Scientist: The target is a Tox-REase-7 domain-containing protein from Actinomycetes, possibly a single domain of it: MAGVRAAGTTGESLAGIVKNTTRIPSASGKAAYRIPDELNSSVLGEVKNVGSLGYSSQIRDFHTYAVTNDLEFVLYVRPSTVFRGQLAQLEKYGGVTRVDVPGL

The starting nanobody, numbered sequentially along its chain, is: QVQLVESGGGLVQAGGSLRLSCAASRSISRRLVVGWYRQAPGKQRELVADISSKGSTNYADSVKGRFTIARDNAKNTAYLQMNSLKPEDTAVYYCNAHAYLLPDGDLWGQGTQVTVSS

Folding the sequences together gives this model.
């Protein structure tokens, strides 16, 4: 769908990140691998263009890799996105950095 | 690989003070909870104090008002200021850093002895 692809591509551009293609292990085993949208020497970042977001196996896999590799774990989201459950608590404790990206 | 090294332990008279430091070899990011645990001979290890990357603190009841935990993320270091020390504070003190929600994310120091003479 053109809208989905355009939104995904627009999301990385709006967040101002360099798109990553490096695979990381899925520690949860729920996927063969994961590809975070941003991965560099200091940050693991992911764009989530959604209305609400929880601590899914994908988010846990990103969080695990970030901790193991001493990276800042960043989620780029809509200003209106609601973090739910354990993800909301993770943000409260400083385990994930929320970045609001207008236009997502 | 992140390593934790404690320092600042020693022998002190009751009523005295000590400041423990826990230095990390690499960044302890704002996403880690850092804490101090202690273990006296023959006792189970117990939480003394912890501090989140956002600065929220918790203290064991037995140390409230006497101990203060702080962290300096720029220096990758956490501190435990221990005032009004009592003989029952005698223990090995361990620094711990863990990722909230990730049980395998725990890092432990080797411990530093604190001895409070009566």
């Amino acid at each position: 769908m053109a809208g989905v692809r355009a939104a995904g591509t627009t999301g990385e551009s709006l967040a101002g990140i360099v798109k990553n293609t490096t695979r990381i292990p899925s520690a949860s085993g729920k996927a063969a691998y994961r590809i975070p949208d941003e991965l560099n020497s200091s940050v693991l970042g992911e764009v989530k263009n959604v209305g609400s977001l929880g601590y899914s196996s994908q988010i846990r896999d990103f969080h695990t890799y970030a901790v193991t590799n001493d990276l800042e774990f960043v989620l780029y989201v809509r200003p209106s996105t609601v973090f739910r459950g354990q993800l909301a608590q993770l943000e409260k404790y400083g385990g994930v950095t929320r970045v609001d990206v207008p236009g997502l | 690989q992140v390593q934790l090294v404690e320092s600042g332990g020693g022998l002190v008279q009751a009523g005295g003070s000590l400041r423990l430091s826990c230095a990390a070899s690499r960044s302890i990011s704002r996403r880690l909870v850092v804490g101090w645990y202690r273990q006296a001979p023959g006792k189970q290890r117990e939480l003394v104090a912890d501090i989140s990357s956002k600065g929220s603190t918790n203290y064991a009841d037995s140390v409230k008002g006497r101990f203060t935990i702080a962290r300096d993320n720029a220096k990758n270091t956490a501190y435990l200021q221990m005032n009004s020390l009592k003989p029952e504070d005698t223990a090995v003190y361990y620094c711990n850093a863990h990722a909230y929600l990730l049980p395998d994310g725990d890092l432990w120091g080797q411990g530093t002895q604190v001895t409070v003479s009566s």

Colleague: Every structure and binding effect we discuss is predicted by computation, not measured.

Scientist: The first round edits the binder's Arg30 to Ser, Ser53 to Ala, Lys54 to Ala and Tyr100 to Phe. What happens?

Colleague: The modelled interaction is about unchanged, so the starting design remains the parent sequence. In CDR3, Phe100 rests against the target's Gln89, Leu90 and Tyr93 as tyrosine does, suggesting that the ring matters more than its hydroxyl. Ser30 gains a backbone hydrogen bond to target Asp70, while Ala53 gives one up to target Tyr93 and Ala54 loosens its contact with target Gly94. These shifts may cancel.

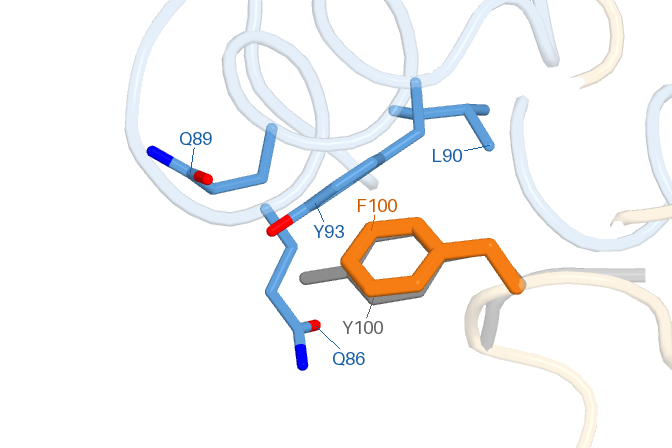
Binder Tyr100 to Phe beside target Gln89, Leu90 and Tyr93, with the old side chain gray, the new one orange and target residues blue. In every panel, a dashed line is a polar contact in that particular model; a bond that most other predictions lack is treated as absent in the text.

Scientist: What about Arg31 to Lys, Ser52 to Asp and Leu101 to Lys?

Colleague: The modelled interaction gets weaker, with no reliable placement of the binder. In the parent sequence, Arg31 meets the target's Glu72 and Gly95, Ser52 its Tyr93, and Leu101 its Tyr55 and Gln86. Putting charges against aromatic rings could be costly, but no edit can be singled out.

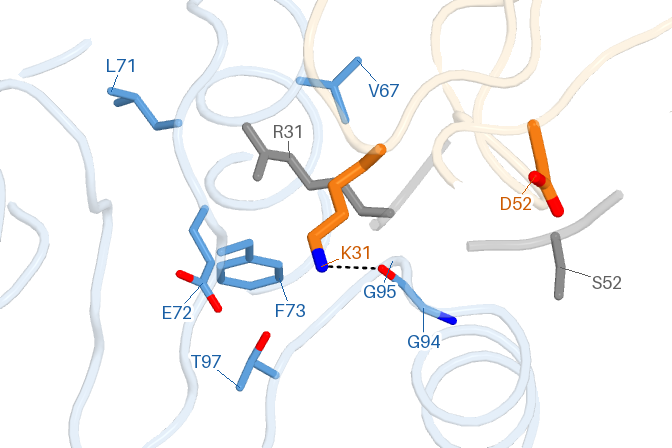
Binder Arg31 to Lys and Ser52 to Asp, with target Glu72, Gly94 and Gly95.

Scientist: And Arg31 to His, alone in CDR1?

Colleague: Here the modelled interaction gets much stronger, and this becomes the parent sequence. Arginine lies along the target's Glu72 and Gly95, whereas histidine settles against Ala66 and Val67 on a target helix and hydrogen bonds to the backbone of target Leu71. A compact ring that offers both a flat face and polar nitrogens seems to suit this spot. Binder Leu102 also picks up target Arg60.

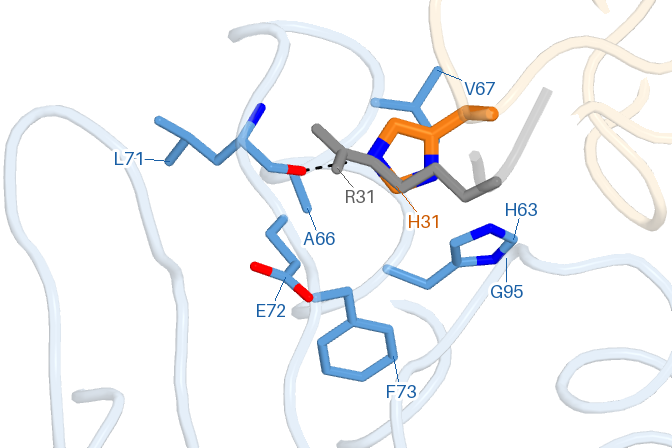
Binder Arg31 to His, with target Ala66, Val67, Leu71, Glu72 and Gly95.

Scientist: From there, how do His31 to Asn, Leu32 to Tyr, Ser56 to Ile and Asn58 to Asp fare?

Colleague: They make the modelled interaction weaker. Asn31 keeps the target's Val67 but lacks histidine's contact with Ala66 and its bond to Leu71. Tyr32 reaches target Val67, Ile56 touches target Lys92 without serine's hydrogen bond, and Asp58 loses a faint contact with target Tyr93. Losing the histidine is a plausible cause, though it isn't isolated.

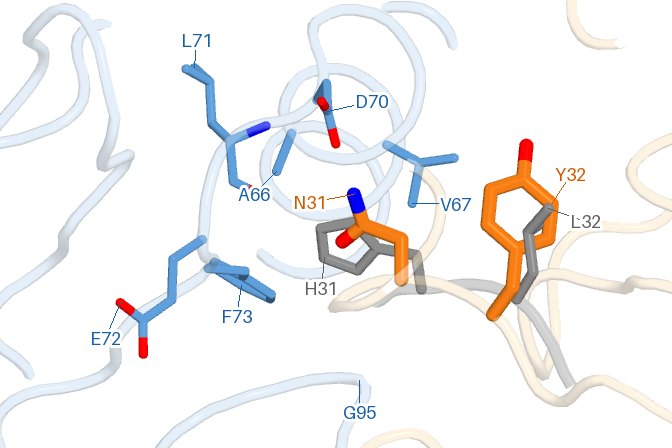
Binder His31 to Asn and Leu32 to Tyr, with target Ala66, Val67 and Leu71.

Scientist: Suppose we combine Val33 to Asp, Ala99 to Leu and Tyr100 to Phe.

Colleague: The modelled interaction gets much weaker, and the predicted arrangement becomes uncertain. Val33 normally sits against the target's Tyr93 and Ala99 against its Val67. Aspartate may be hard to bury beside that ring, and leucine may crowd the helix. Phe100 kept its contacts in the first round, so it is a less likely culprit.

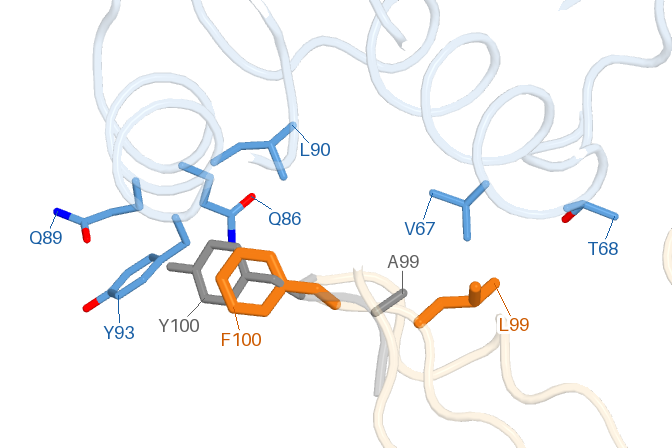
Binder Tyr100 to Phe and Ala99 to Leu, with target Val67, Gln89, Leu90 and Tyr93.

Scientist: Does Arg30 to Ile make a difference?

Colleague: Hardly any to the modelled interaction, and the parent sequence stays. Arginine leans on the target's Glu72, while isoleucine only grazes its Gly94. A positive charge appears dispensable here, despite the acidic neighbor.

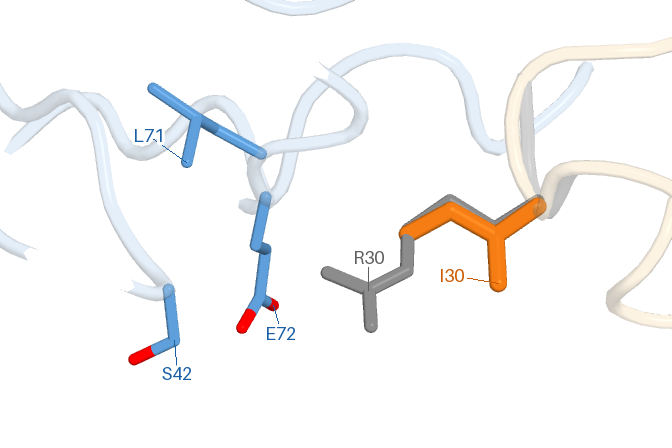
Binder Arg30 to Ile, with target Leu71 and Glu72.

Scientist: The next round has Asp50 to Arg, Tyr100 to Phe and Leu102 to Ala.

Colleague: That leaves the modelled interaction far weaker, without a dependable docked structure. Leu102 spans the target's Arg60, His63 and Val67, a stretch of helix that alanine is probably too short to cover. Asp50 only brushes target Tyr93, but arginine there reverses the charge and adds bulk. Either could contribute.

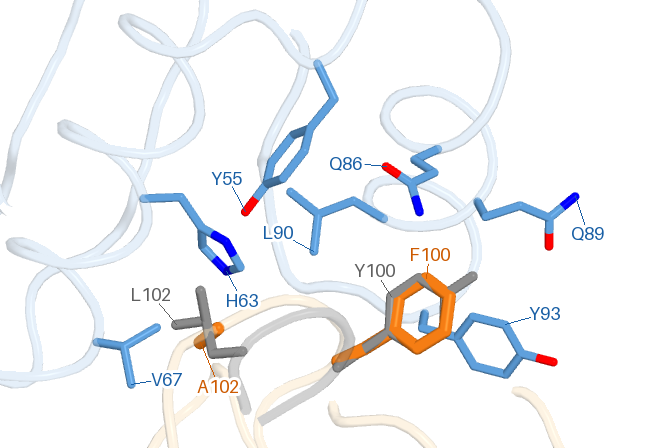
Binder Tyr100 to Phe and Leu102 to Ala, with target His63, Val67, Leu90 and Tyr93.

Scientist: What does Pro103 to Leu do in CDR3?

Colleague: The modelled interaction gets weaker. Proline just skims the target's Arg60, and leucine finds no lasting partner. So small a contact explains little. Proline may help shape the loop, or leucine may simply be unwelcome in an exposed position.

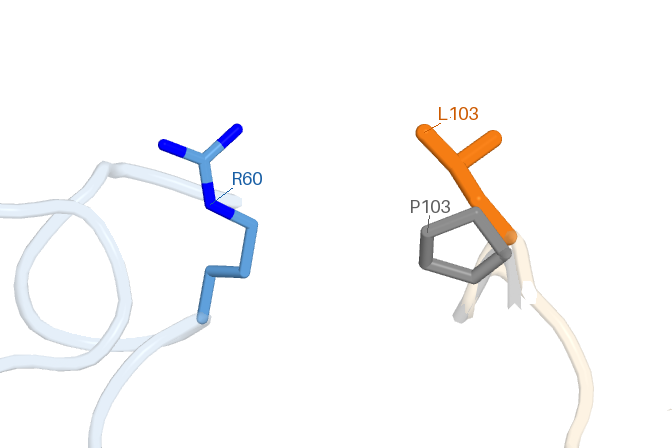
Binder Pro103 to Leu near target Arg60.

Scientist: Further along that loop, Gly105 to Phe?

Colleague: The modelled interaction holds about level, so the edit isn't kept. Glycine makes no stable contact, whereas the new ring lies across the target's Thr64, Val67 and Thr68. Binder Arg30 also forms a salt bridge with target Asp70. Added contacts evidently don't guarantee a predicted gain.

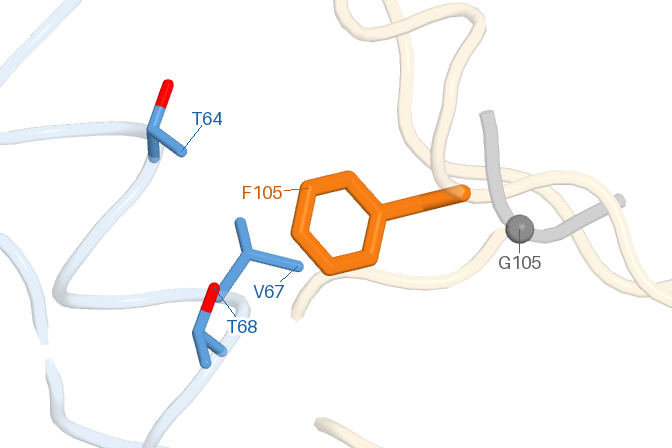
Binder Gly105 to Phe beside target Thr64, Val67 and Thr68.

Scientist: Back in CDR1, how does Ser29 to Tyr turn out?

Colleague: With a weaker modelled interaction. Serine hydrogen bonds to Asp70 in a target loop, and tyrosine has no consistent contact. Backbone hydrogen bonds appear elsewhere without making up the difference. The large ring probably can't put its hydroxyl where serine's sits.

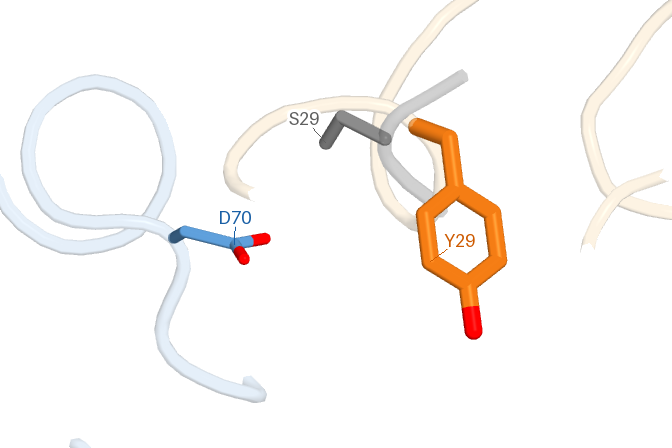
Binder Ser29 to Tyr near target Asp70.

Scientist: And Ala99 to Arg?

Colleague: The modelled interaction gets much weaker. Both residues touch the target's Val67, so the contacts alone don't explain it. I would infer that a long, charged side chain fits poorly in a tight, nonpolar spot. Limited room would also be consistent with the round containing Leu99.

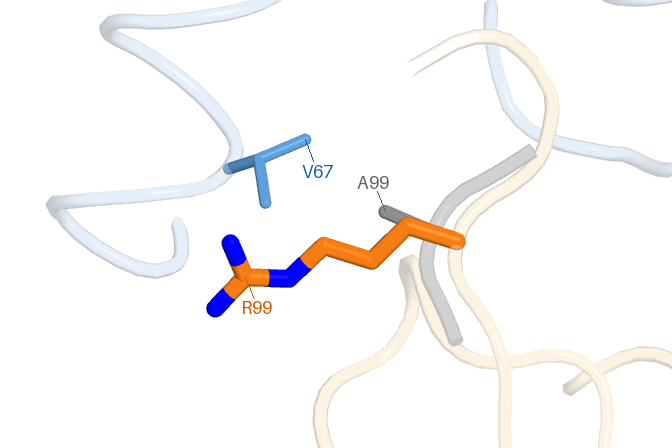
Binder Ala99 to Arg beside target Val67.

Scientist: Take Arg30 to Ser, Asp50 to Asn and Leu101 to Val together.

Colleague: A far weaker modelled interaction results, and the binder's position is no longer credible. Leu101 reaches the target's Tyr55, Gln86 and Leu90, and the shorter valine may fall short. Arg30's contact with target Glu72 has seemed expendable. Asp50 remains a suspect despite its light touch on target Tyr93, since both rounds that replace it fare badly.

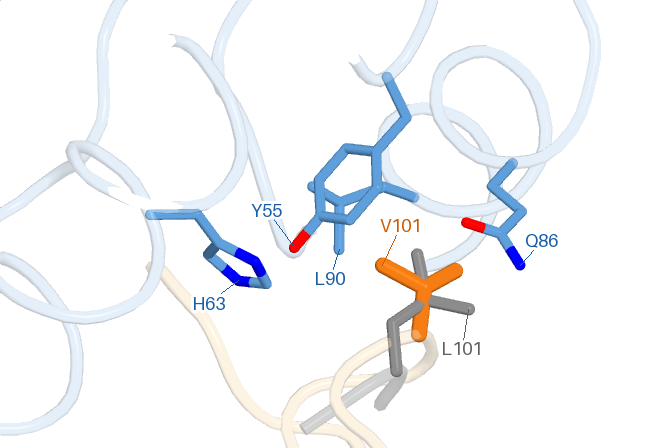
Binder Leu101 to Val, with target Tyr55, Gln86 and Leu90.

Scientist: What comes of Leu32 to Tyr, Ser56 to Ile, Pro103 to Gly and Asp104 to Glu?

Colleague: The modelled interaction is essentially the same, and none is carried forward. Tyr32 grazes the target's Val67, Ile56 keeps its Lys92 without the hydrogen bond, and Gly103 and Glu104 stay clear of the target. Target Asp70 switches partners from binder Ser29 to Arg30. Proline at 103 is apparently not essential, at least in this combination.

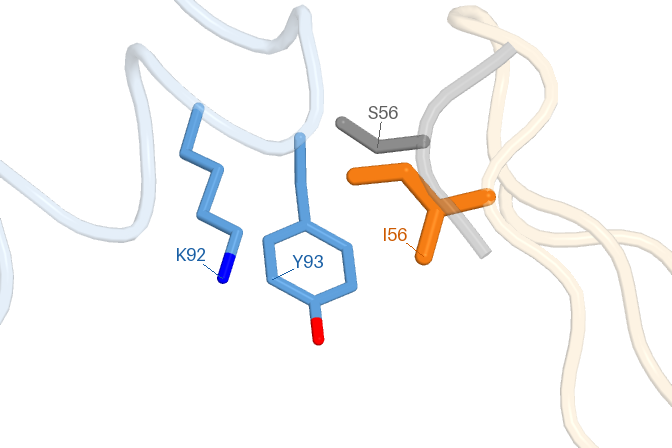
Binder Ser56 to Ile beside target Lys92 and Tyr93.

Scientist: Now Ser56 to Val by itself, in CDR2.

Colleague: The modelled interaction gets stronger, giving a new parent sequence. Serine touches the target's Lys92 and bonds to its backbone. Valine gives up that bond but nestles against both Lys92 and Tyr93, which isoleucine didn't manage. Its short branch seems to match the lysine's carbon chain and the neighboring ring. Binder His31 also gains a bond to the backbone of target Gly95, though Ser29 loses its bond to target Asp70.

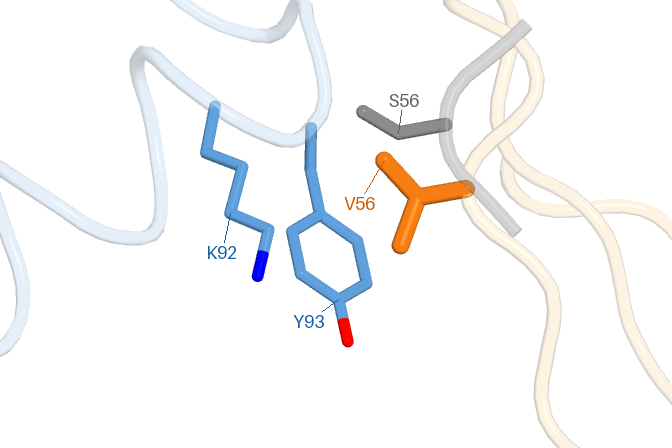
Binder Ser56 to Val beside target Lys92 and Tyr93.

Scientist: What about Leu32 to Tyr on its own?

Colleague: It makes the modelled interaction weaker. Leucine has no regular target contact, and tyrosine merely brushes the target's Val67. Nearby, binder Arg30 moves its salt bridge from target Glu72 to Asp70, and His31 loses its bond to target Gly95. The effect may be an indirect shift of CDR1 that depends on the surrounding sequence.

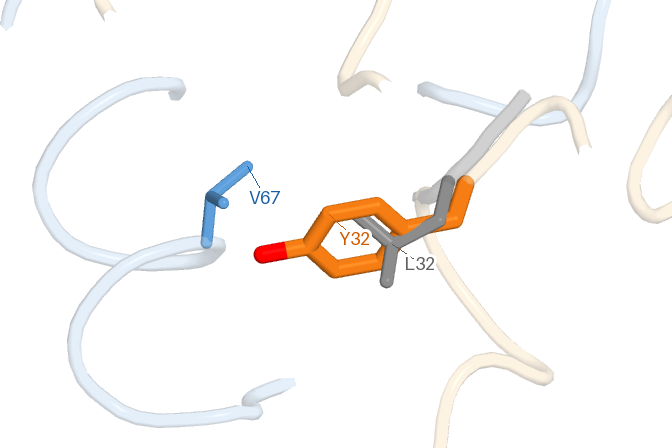
Binder Leu32 to Tyr near target Val67.

Scientist: And Ile28 to Leu, Leu32 to Tyr, Ala99 to Val and Gly105 to Phe as a group?

Colleague: The modelled interaction gets stronger, and all four enter the parent sequence. Positions 28 and 32 make no sustained contact before or after. Val99 keeps alanine's contact with the target's Val67 and Phe105 joins it, while binder Ser29 regains target Asp70. Fuller nonpolar cover of Val67 is a reasonable explanation, but neither Phe105 nor Tyr32 helped alone, and the credit belongs to the group.

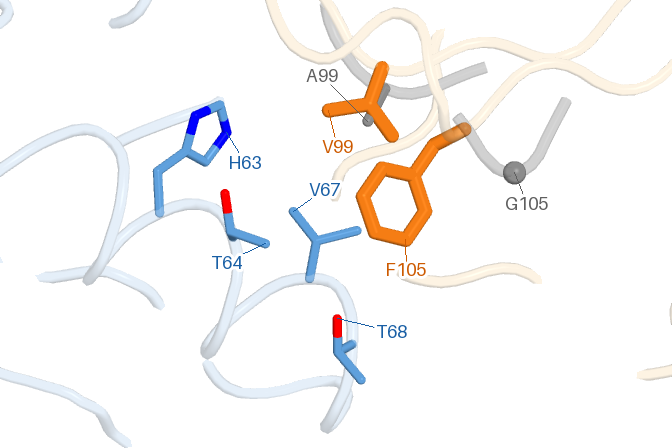
Binder Ala99 to Val and Gly105 to Phe, with target Thr64, Val67 and Thr68.

Scientist: How does Val56 to Ala compare?

Colleague: The modelled interaction gets weaker. Valine's contacts with the target's Lys92 and Tyr93 both disappear. Alanine is nonpolar too, so the position seems to need enough reach as well as the appropriate chemistry.

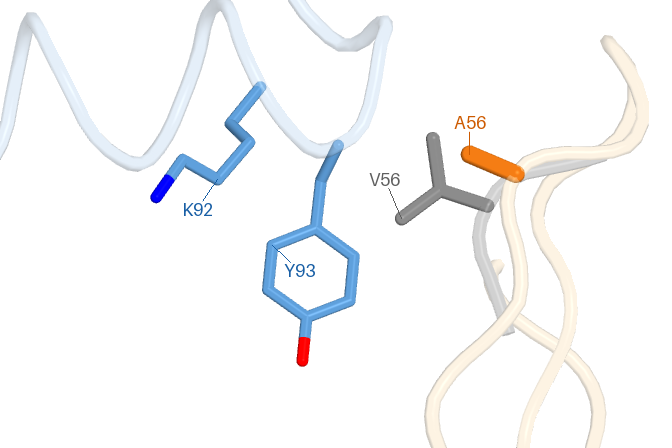
Binder Val56 to Ala near target Lys92 and Tyr93.

Scientist: Then Arg30 to Ile, Val33 to Ile and Asp104 to Glu?

Colleague: Together they make the modelled interaction stronger and become the parent sequence. Ile30 lies against the target's Glu72 as arginine did. Ile33 reaches target Tyr93, which Val33 no longer touches steadily, and Glu104 comes just within reach of target Arg60 and Thr64. Binder His31 recovers its bond to target Gly95, while Ser29 lets go of target Asp70. Isoleucine's extra carbon at 33 may help, but that edit isn't tested alone.

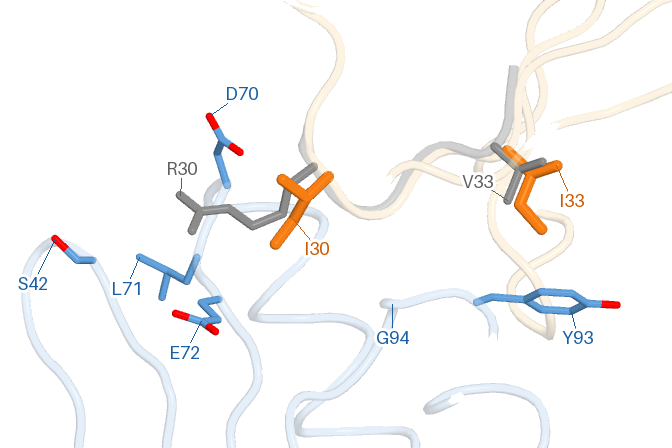
Binder Arg30 to Ile and Val33 to Ile, with target Glu72 and Tyr93.

Scientist: What happens with Ser52 to Ala?

Colleague: The modelled interaction barely moves, so serine stays. Alanine still touches the target's Tyr93 but can't make serine's hydrogen bond to that residue's backbone. Binder Ser53 forms one instead, which may compensate.

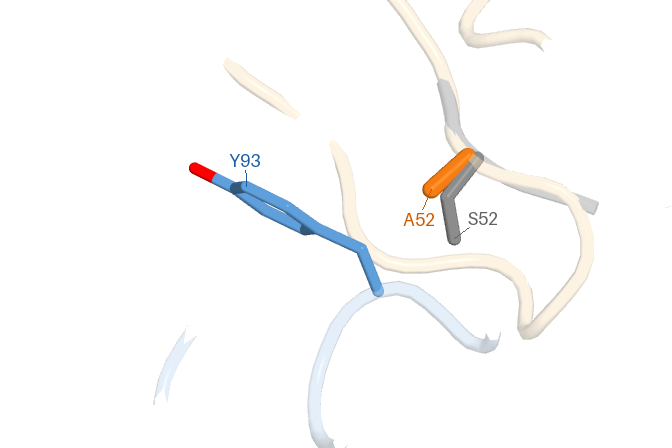
Binder Ser52 to Ala beside target Tyr93.

Scientist: Which design is best overall?

Colleague: The one combining Ile28 to Leu, Arg30 to Ile, Arg31 to His, Leu32 to Tyr, Val33 to Ile, Ser56 to Val, Ala99 to Val, Asp104 to Glu and Gly105 to Phe. Its modelled interaction is much stronger than the starting design's, and its interface is predicted with confidence.

Its sequence is: QVQLVESGGGLVQAGGSLRLSCAASRSLSIHYIVGWYRQAPGKQRELVADISSKGVTNYADSVKGRFTIARDNAKNTAYLQMNSLKPEDTAVYYCNAHVYLLPEFDLWGQGTQVTVSS

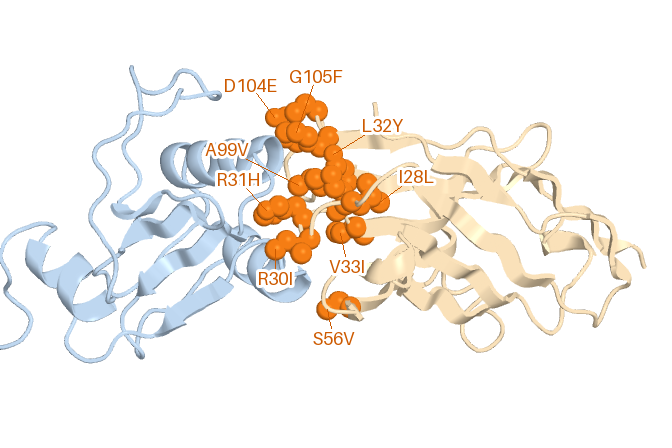
The final complex, with the target pale blue, the binder pale orange and side chains that differ from the start as orange spheres.

Scientist: So what does this target want from a binder?

Colleague: The predictions favor close, mostly nonpolar cover of two helical patches. Around the target's Val67, they favor histidine at binder position 31, which also bonds to the backbone of target Leu71 and Gly95, and a small nonpolar residue at 99. Binder Leu102 and Phe105 extend along the same helix.

Around the target's Tyr93, they favor valine at binder position 56, a small residue at 52 and an aromatic ring at 100, with Ile33 and Lys54 adding contact. Binder Leu101 reaches across to target Tyr55 and Gln86. Position 30 is more tolerant and needs no charge.

The clearest predicted penalties come from arginine at binder position 99, tyrosine at 29, leucine at 103 and alanine at 56. On the less certain evidence of combined edits, the predictions also argue against shortening the binder's Leu101 or Leu102, replacing its Asp50, or putting charges at 33, 52 or 101.